The site on this response regulator receiver protein posed a mixed chemical problem. A helix displayed a hydrophobic patch of isoleucine, methionine, tyrosine and leucine, bordered mostly by acidic side chains. A binder had to cover the greasy center while leaving those carboxylates either solvated or paired.

The target sequence: MPPDAERPVVLVVDDEPIIRMYASLLVEEAGYLAIEASTADEALAILEQRDDVRILFTDVELPGSLDGLRLVELVREKWPPVELIVTSGHVQIDPQKLPERARFFRKPYSDGEILKTLKSLPVAS

The starting design, an 84-residue helical minibinder: PSRRMLNPEQRREWRQLIRELYAYASELERDPEDRDIGRELRDIAREMEELEERGEPTEENFHRLKRRLRKVIRRLIRARRRRQ

Backbone model:
């Protein structure tokens, strides 16, 4: 297995610390390196500073001036290769609001479905 | 080397984590299969409160508690996978 520097990176975004940690651990179980953010602004700053993020795994209910749906739109526009996994706790997301190739999971999500999706994504180092 | 105290943003996360730990501990303790893990989450929350009372919410303590919490949550994930 290659060193951590060559492992694909998933940016996990959620404002709830335990949920964010849970998601990060699932990401690691799937063979990825997890990097965490608690706001959309923090996530964007990480994406601007790194070129190795392959997946954005984000909640849409984020605090602050920029919500998760807006974050997902910006990432598809500015970083087209980044794959998108989108979660939500309370609101059914209109599929037309999601960018192409985005994957959606309602919280609480199935660990198995998340792992299956993470292992199926076509991310190359 | 001096022990660094949490900055205001870290303190907000610290306090949010305590609240979440108690809430999830209560939920897990209602299920006999998750009860031991729920008690471990509650123990972490209690230690965080004790550290705060002693004036020791330090970066070192926060990182240590987060590492412990990660191990507990990993066990929860594995236990749930075995039940499916």
């Amino acid at each position: 297995m290659p060193p951590d520097a060559e492992r694909p990176v998933v940016l996990v975004v959620d404002d709830e610390p335990i949920i964010r940690m849970y998601a990060s651990l699932l990401v690691e179980e799937a063979g990825y390196l997890a990097i965490e953010a608690s706001t959309a602004d923090e996530a964007l700053a990480i994406l601007e500073q790194r070129d190795d993020v392959r997946i954005l795994f984000t909640d849409v209910e984020l605090p602050g001036s920029l919500d998760g749906l807006r974050l997902v739109e910006l990432v598809r526009e500015k970083w087209p290769p980044v794959e998108l996994i989108v979660t939500s706790g309370h609101v059914q997301i209109d599929p037309q609001k999601l960018p192409e190739r985005a994957r959606f999971f309602r919280k609480p999500y199935s660990d198995g479905e998340i792992l299956k999706t993470l292992k199926s994504l076509p991310v190359a180092s | 080397p001096s022990r660094r105290m949490l900055n205001p943003e870290q303190r907000r996360e610290w306090r949010q984590l305590i609240r979440e730990l108690y809430a999830y501990a209560s939920e897990l303790e209602r299920d006999p299969e998750d009860r031991d893990i729920g008690r471990e989450l509650r123990d972490i929350a209690r230690e965080m409160e004790e550290l705060e009372e002693r004036g020791e919410p330090t970066e070192e303590n926060f990182h240590r508690l987060k590492r412990r919490l990660r191990k507990v949550i990993r066990r929860l994930i594995r236990a749930r996978r075995r039940r499916q």

Every structure and binding outcome here came from prediction, and none from measurement.

The starting design, which served as the initial reference, used two helices. On helix 1, L17, E20, L21 and Y24 gathered around target I18, while Q16 hydrogen-bonded to the backbone of target D15 and E13 paired with target R20. On helix 3, K66, L69, I73 and I77 covered target M21, Y22, L25 and L26, while R70, R74 and R81 reached the acidic border.

The first variant, L28F with I77R, was predicted to be neutral, and the reference stood. Binder position 28 had no persistent contact with either side chain. R77 lay against target Y22 and L26 as the isoleucine had, and added salt bridges to target E29 and D111. However, binder R74 lost its bridge to target E28 and binder R81 left target L115, so gains and losses may have canceled.

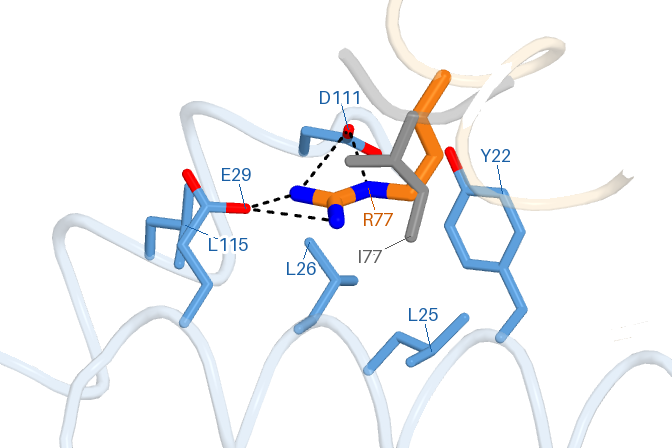
Binder mutation I77R is shown with the old side chain in gray, the new one in orange, and target residues including Y22, L26, E29 and D111 in blue. Only one of the repeated predictions is pictured each time, with dashes for its possible hydrogen bonds; the description keeps to bonds found in a majority of the models.

E13I with R81I was predicted to bind far worse. The pair removed salt bridges to target R20 and E29, respectively. The binder adopted another pose, with I13 finding no lasting partner and I81 lying against target K107. Those peripheral charges may have helped fix the binder's position on the patch.

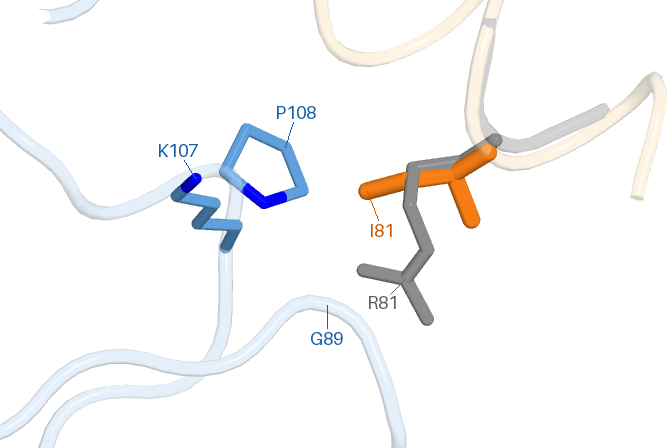
R81I is shown near target G89, K107 and P108, with the old binder superposed on the new pose.

Combining E13P and I77L was computed to be strongly unfavorable. The bridge to target R20 disappeared again, and in an altered pose L77 touched target I19 and Y22, where isoleucine had touched Y22 and L26. Proline also lacks the amide hydrogen that a helix uses, although its effect could not be separated from the leucine's.

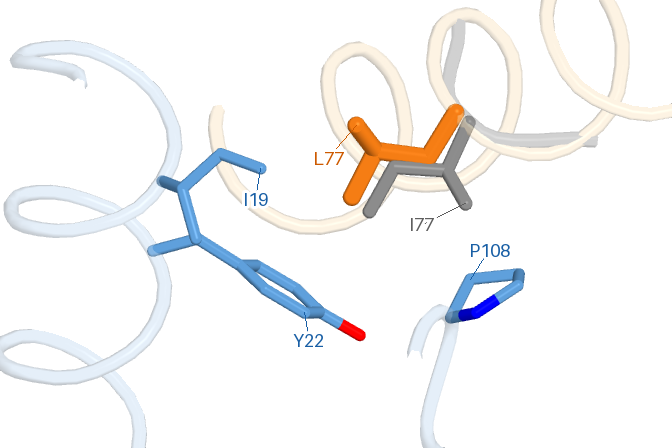
I77L is shown with target I19, Y22 and P108, the old binder overlaid on the new pose.

The variant carrying K66L and R70M scored far below the reference. Both original residues had rested on target M21, and R70 had also bridged to target E28 and E36. The variant could not be placed reliably, so its contacts were unknown. Plausibly, hydrophobic side chains could replace the aliphatic stems but not the arginine's charge pairing.

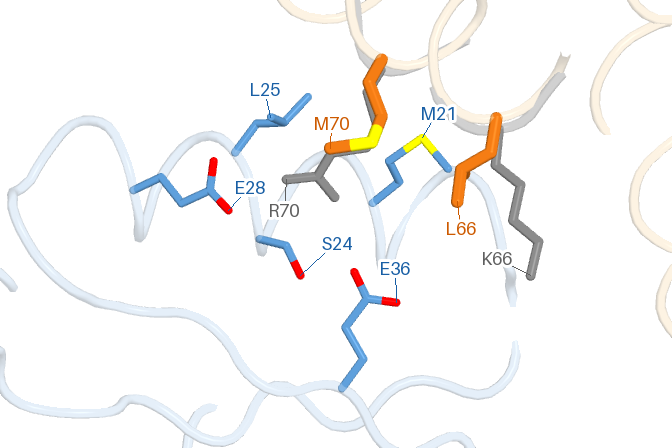
K66L and R70M are shown near target M21, E28 and E36, with the variant placed in the earlier design's pose.

E13Q with Q16L was predicted to be strongly deleterious. Glutamine removed the charge that had paired with target R20, and leucine gave up the hydrogen bond to the target D15 backbone and the packing against target P17. Neither new residue engaged the target consistently, and the binder shifted, suggesting that this polar stretch helped orient helix 1.

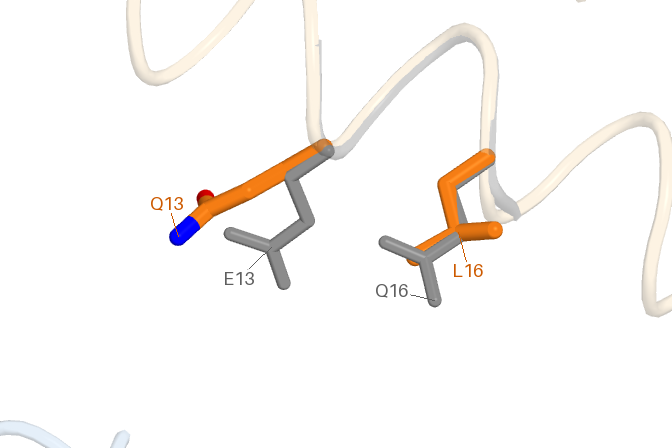
E13Q and Q16L are shown with the old binder superposed on the new pose and no target residue near enough to draw.

R74N together with R80F was predicted to bind much worse. Binder R74 had lain across target L25 to pair with target E28, whereas R80 had only grazed target Y22. No dependable pose emerged. Asparagine was probably too short to span that distance and lacked the charge, but the phenylalanine may also have contributed.

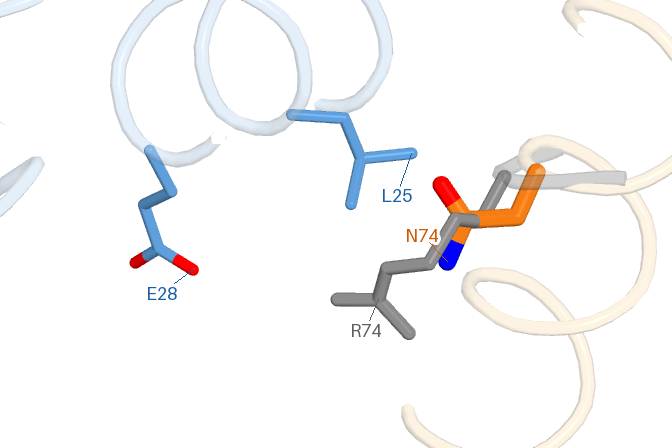
R74N is shown beside target L25 and E28.

The pair L17F and R70W was computed to be highly unfavorable. L17 had contacted target I18, and R70 had joined target M21 to the acidic border. The variant's placement was uncertain, so I could only infer that the rings fitted poorly or that the arginine's salt bridges were missed.

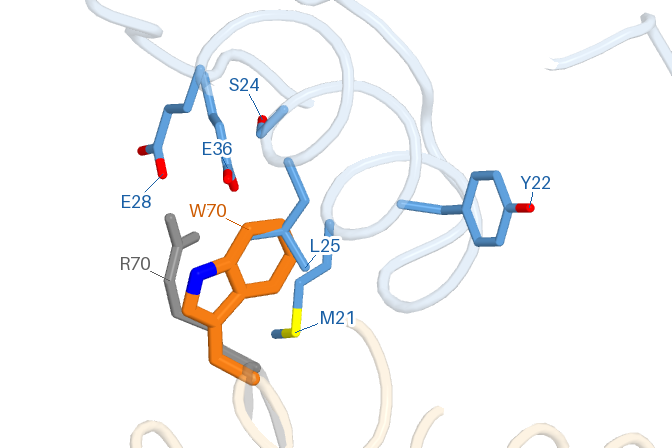
R70W is shown near target M21, L25, E28 and E36, with the variant overlaid on the earlier design's pose.

R70Q with I73V scored far below the reference. Glutamine could not form the salt bridges to target E28 and E36, and valine shortened a side chain that had nestled among target M21, Y22 and L25. Either loss could have mattered, and the prediction gave no trustworthy arrangement from which to judge.

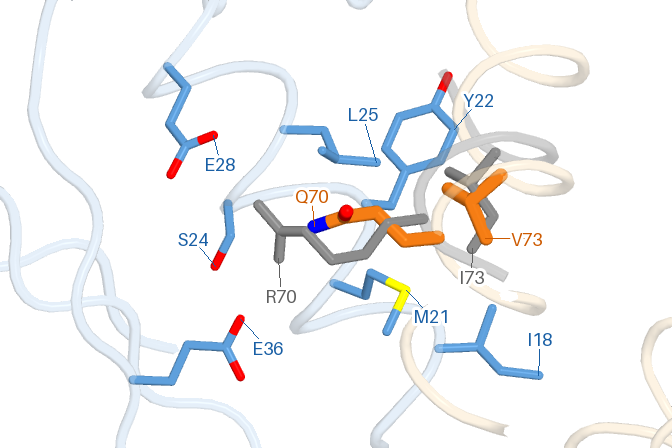
R70Q and I73V are shown with target residues including M21, Y22, L25, E28 and E36.

The binder mutations L21A and Y22F were predicted to be beneficial, and this variant became the reference. A21 only brushed target I18, against which the leucine had packed, and binder position 22 had no regular contact before or after. The gains appeared on helix 3, where L69 and I73 now reached target I18 and R80 hydrogen-bonded to target Y22. The smaller residue may have let target I18 settle between the two helices, though neither mutation was tested alone.

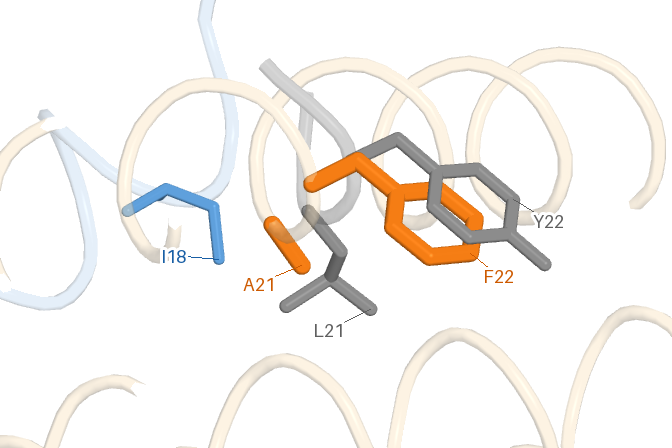
Binder mutations L21A and Y22F are shown with target I18.

On that background, I73L with I77R was predicted to be neutral and was not kept. L73 retained target I18, M21 and Y22 but lost L25. R77 also let go of target L25, while bridging to target E29 and D111. Elsewhere, binder E20 gained a hydrogen bond to the target I19 backbone, but binder R70 and R78 lost bridges to target E28 and E29, respectively. The added arginine again seemed mostly to redistribute the charge pairing.

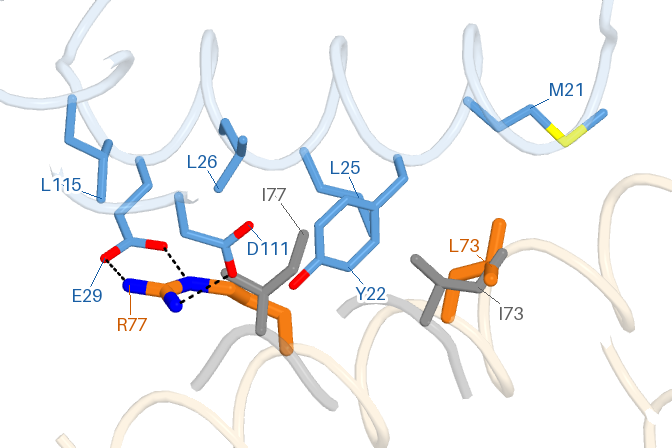
I73L and I77R are shown among target M21, Y22, L25, E29 and D111.

R11Q with I77R was predicted to bind worse. Binder position 11 had no stable contact in either form. R77 made its bridges to target E29 and D111, but binder R74 and R78 lost theirs, and binder L69 came away from target I18. Since I77R had appeared in two neutral variants, the cost may have reflected that lost packing or an indirect effect of R11Q.

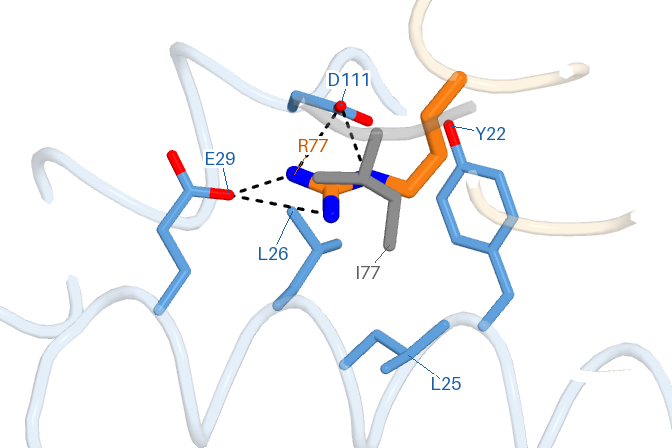
I77R is shown with target Y22, L25, L26, E29 and D111.

Q16T with E20R was computed to be unfavorable. Although binder E20 had sat near the like charge of target E16, it had packed along target E16, P17 and I18 and accepted a backbone hydrogen bond from the last of these. An arginine side chain could not serve as that acceptor. In a changed pose, it met target M21 and E36 and approached the positive target R20, while T16 lost the glutamine's hold on target D15 and P17.

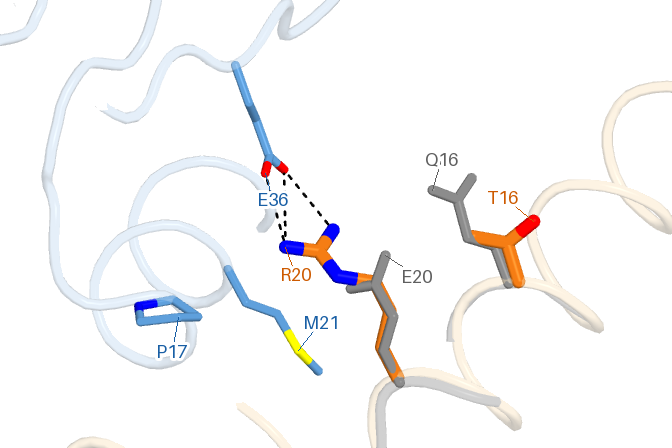
Q16T and E20R are shown near target P17, M21 and E36, with the old binder superposed on the new pose.

The variant with L17K and L76I scored below the reference. L17 had covered target P17 and I18, whereas the lysine paired with target E28 in a different binding arrangement. I76 lost the leucine's glancing contact with target Y22. The new salt bridge apparently did not compensate for giving up the original hydrophobic fit.

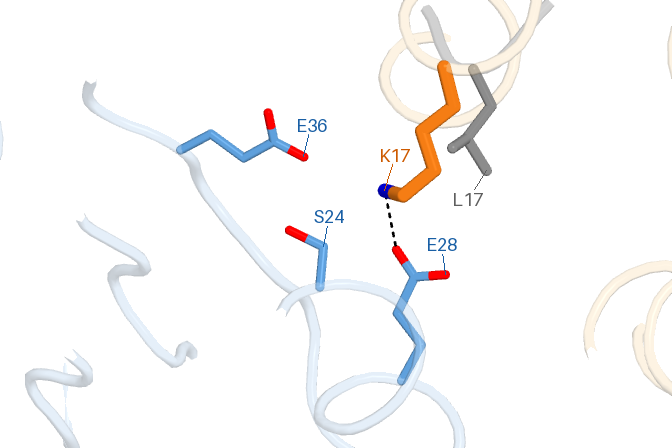
L17K is shown with target S24, E28 and E36, the old binder overlaid on the new pose.

Q16R with R74H was predicted to be strongly deleterious. The binder repositioned, with R16 pairing with target E36 and H74 packing against and hydrogen-bonding to target Y22. Gone were the glutamine's contacts with target D15 and P17 and the arginine's with target L25 and E28. As at binder positions 17 and 20, a new positive charge on helix 1 may have been drawn toward the acids that normally engaged helix 3.

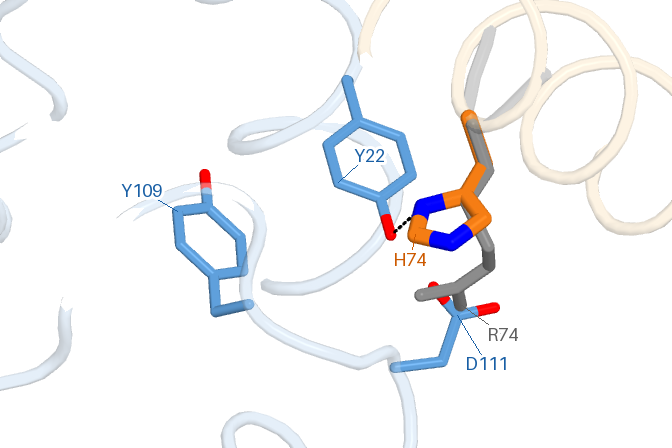
R74H is shown near target Y22, Y109 and D111, with the old binder superposed on the new pose.

Y24F with S26E was predicted to bind better, and both mutations passed into the reference. Binder F24 kept the tyrosine's contact with target I18 and added target Y22, so removing the hydroxyl may have suited this nonpolar spot. Binder position 26 had no sustained contact as serine or glutamate, but an effect on helix stability or overall charge could not be excluded.

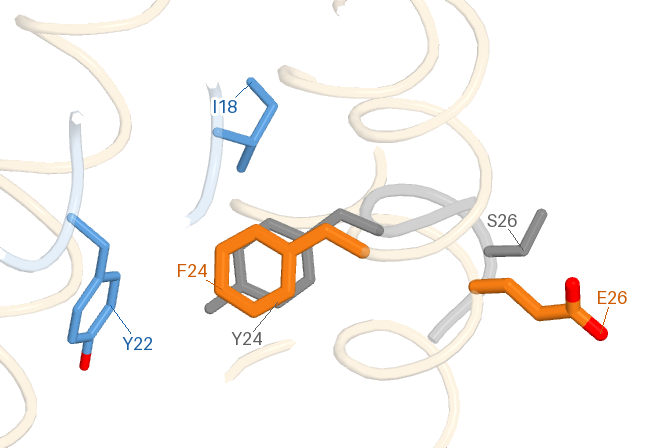
Y24F and S26E are shown with target I18 and Y22.

R30A with I73L scored about level with this reference and was set aside. Binder position 30 stayed out of the interface. L73 held target M21 and Y22 but lost I18 and L25, and binder F24 also lost target I18. New packing of binder K66 on target M21 and binder L76 on target Y22 may have made up the difference.

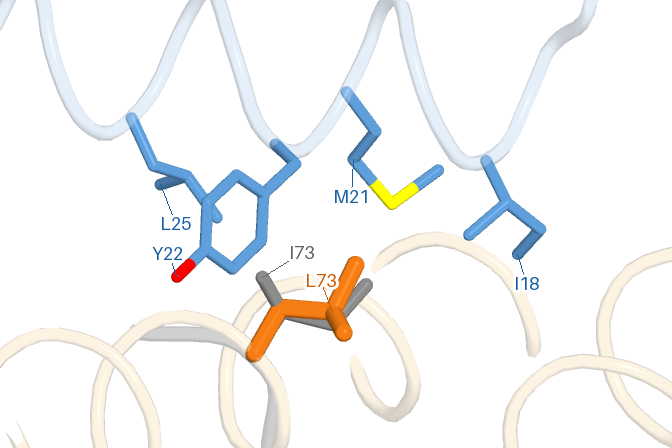
I73L is shown among target I18, M21, Y22 and L25.

I73Y with R80Y was computed to be strongly unfavorable. I73 had occupied the center of the patch, touching target I18, M21, Y22 and L25, and R80 had hydrogen-bonded to target Y22. Tyrosine may have been too large and polar for the central position, but without a reliable pose that remained conjecture.

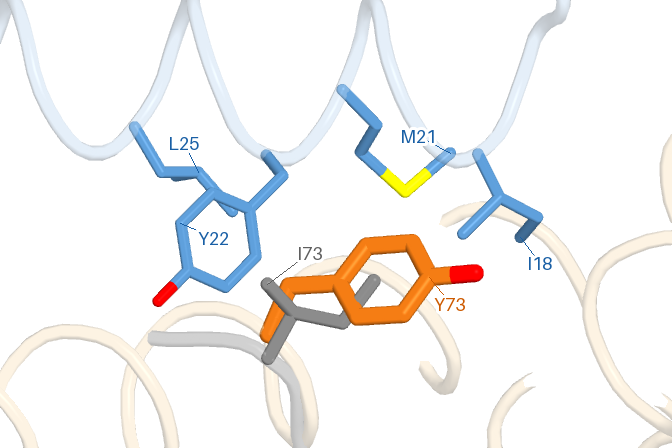
I73Y is shown against target I18, M21, Y22 and L25, with the variant placed in the earlier design's pose.

The best design overall carried L21A, Y22F, Y24F and S26E. It was predicted to bind far better than the start, with a confidently modelled interface.

Its sequence: PSRRMLNPEQRREWRQLIREAFAFAEELERDPEDRDIGRELRDIAREMEELEERGEPTEENFHRLKRRLRKVIRRLIRARRRRQ

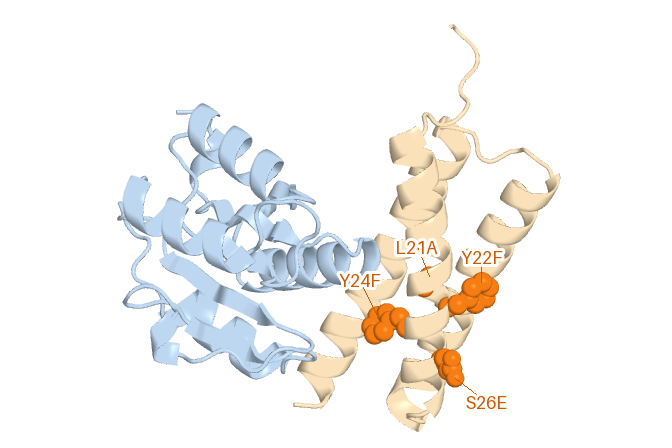
The whole final complex is shown with the target in pale blue, the binder in pale orange, and the side chains that differ from the start as orange spheres.

Taken together, the predictions favored a binder that enclosed target I18 between two helices, using L17, a small residue at 21, phenylalanine at 24, L69 and I73. A21 and F24 each arrived with a partner mutation outside the interface, so their individual merit remained an inference. Over target M21, Y22, L25 and L26, medium-sized aliphatic residues at binder positions 73 and 77 served well. Leucine at 73 and arginine at 77 could be accommodated, but no variant containing them brought a predicted gain.

Around that core, the predictions favored specific polar partners: binder E13 for target R20, binder Q16 and E20 for the backbone of target D15 and I18, and binder R80 for target Y22. Arginines at binder positions 70, 74, 78 and 81 paired with target E28, E29 and E36, with R70 and R74 also covering the edge of the hydrophobic patch. The changes to avoid, all judged from paired mutations, were replacing binder E13, Q16, R70 or R74, adding positive charge to the binding face of helix 1, and placing a bulky aromatic at binder position 70 or 73.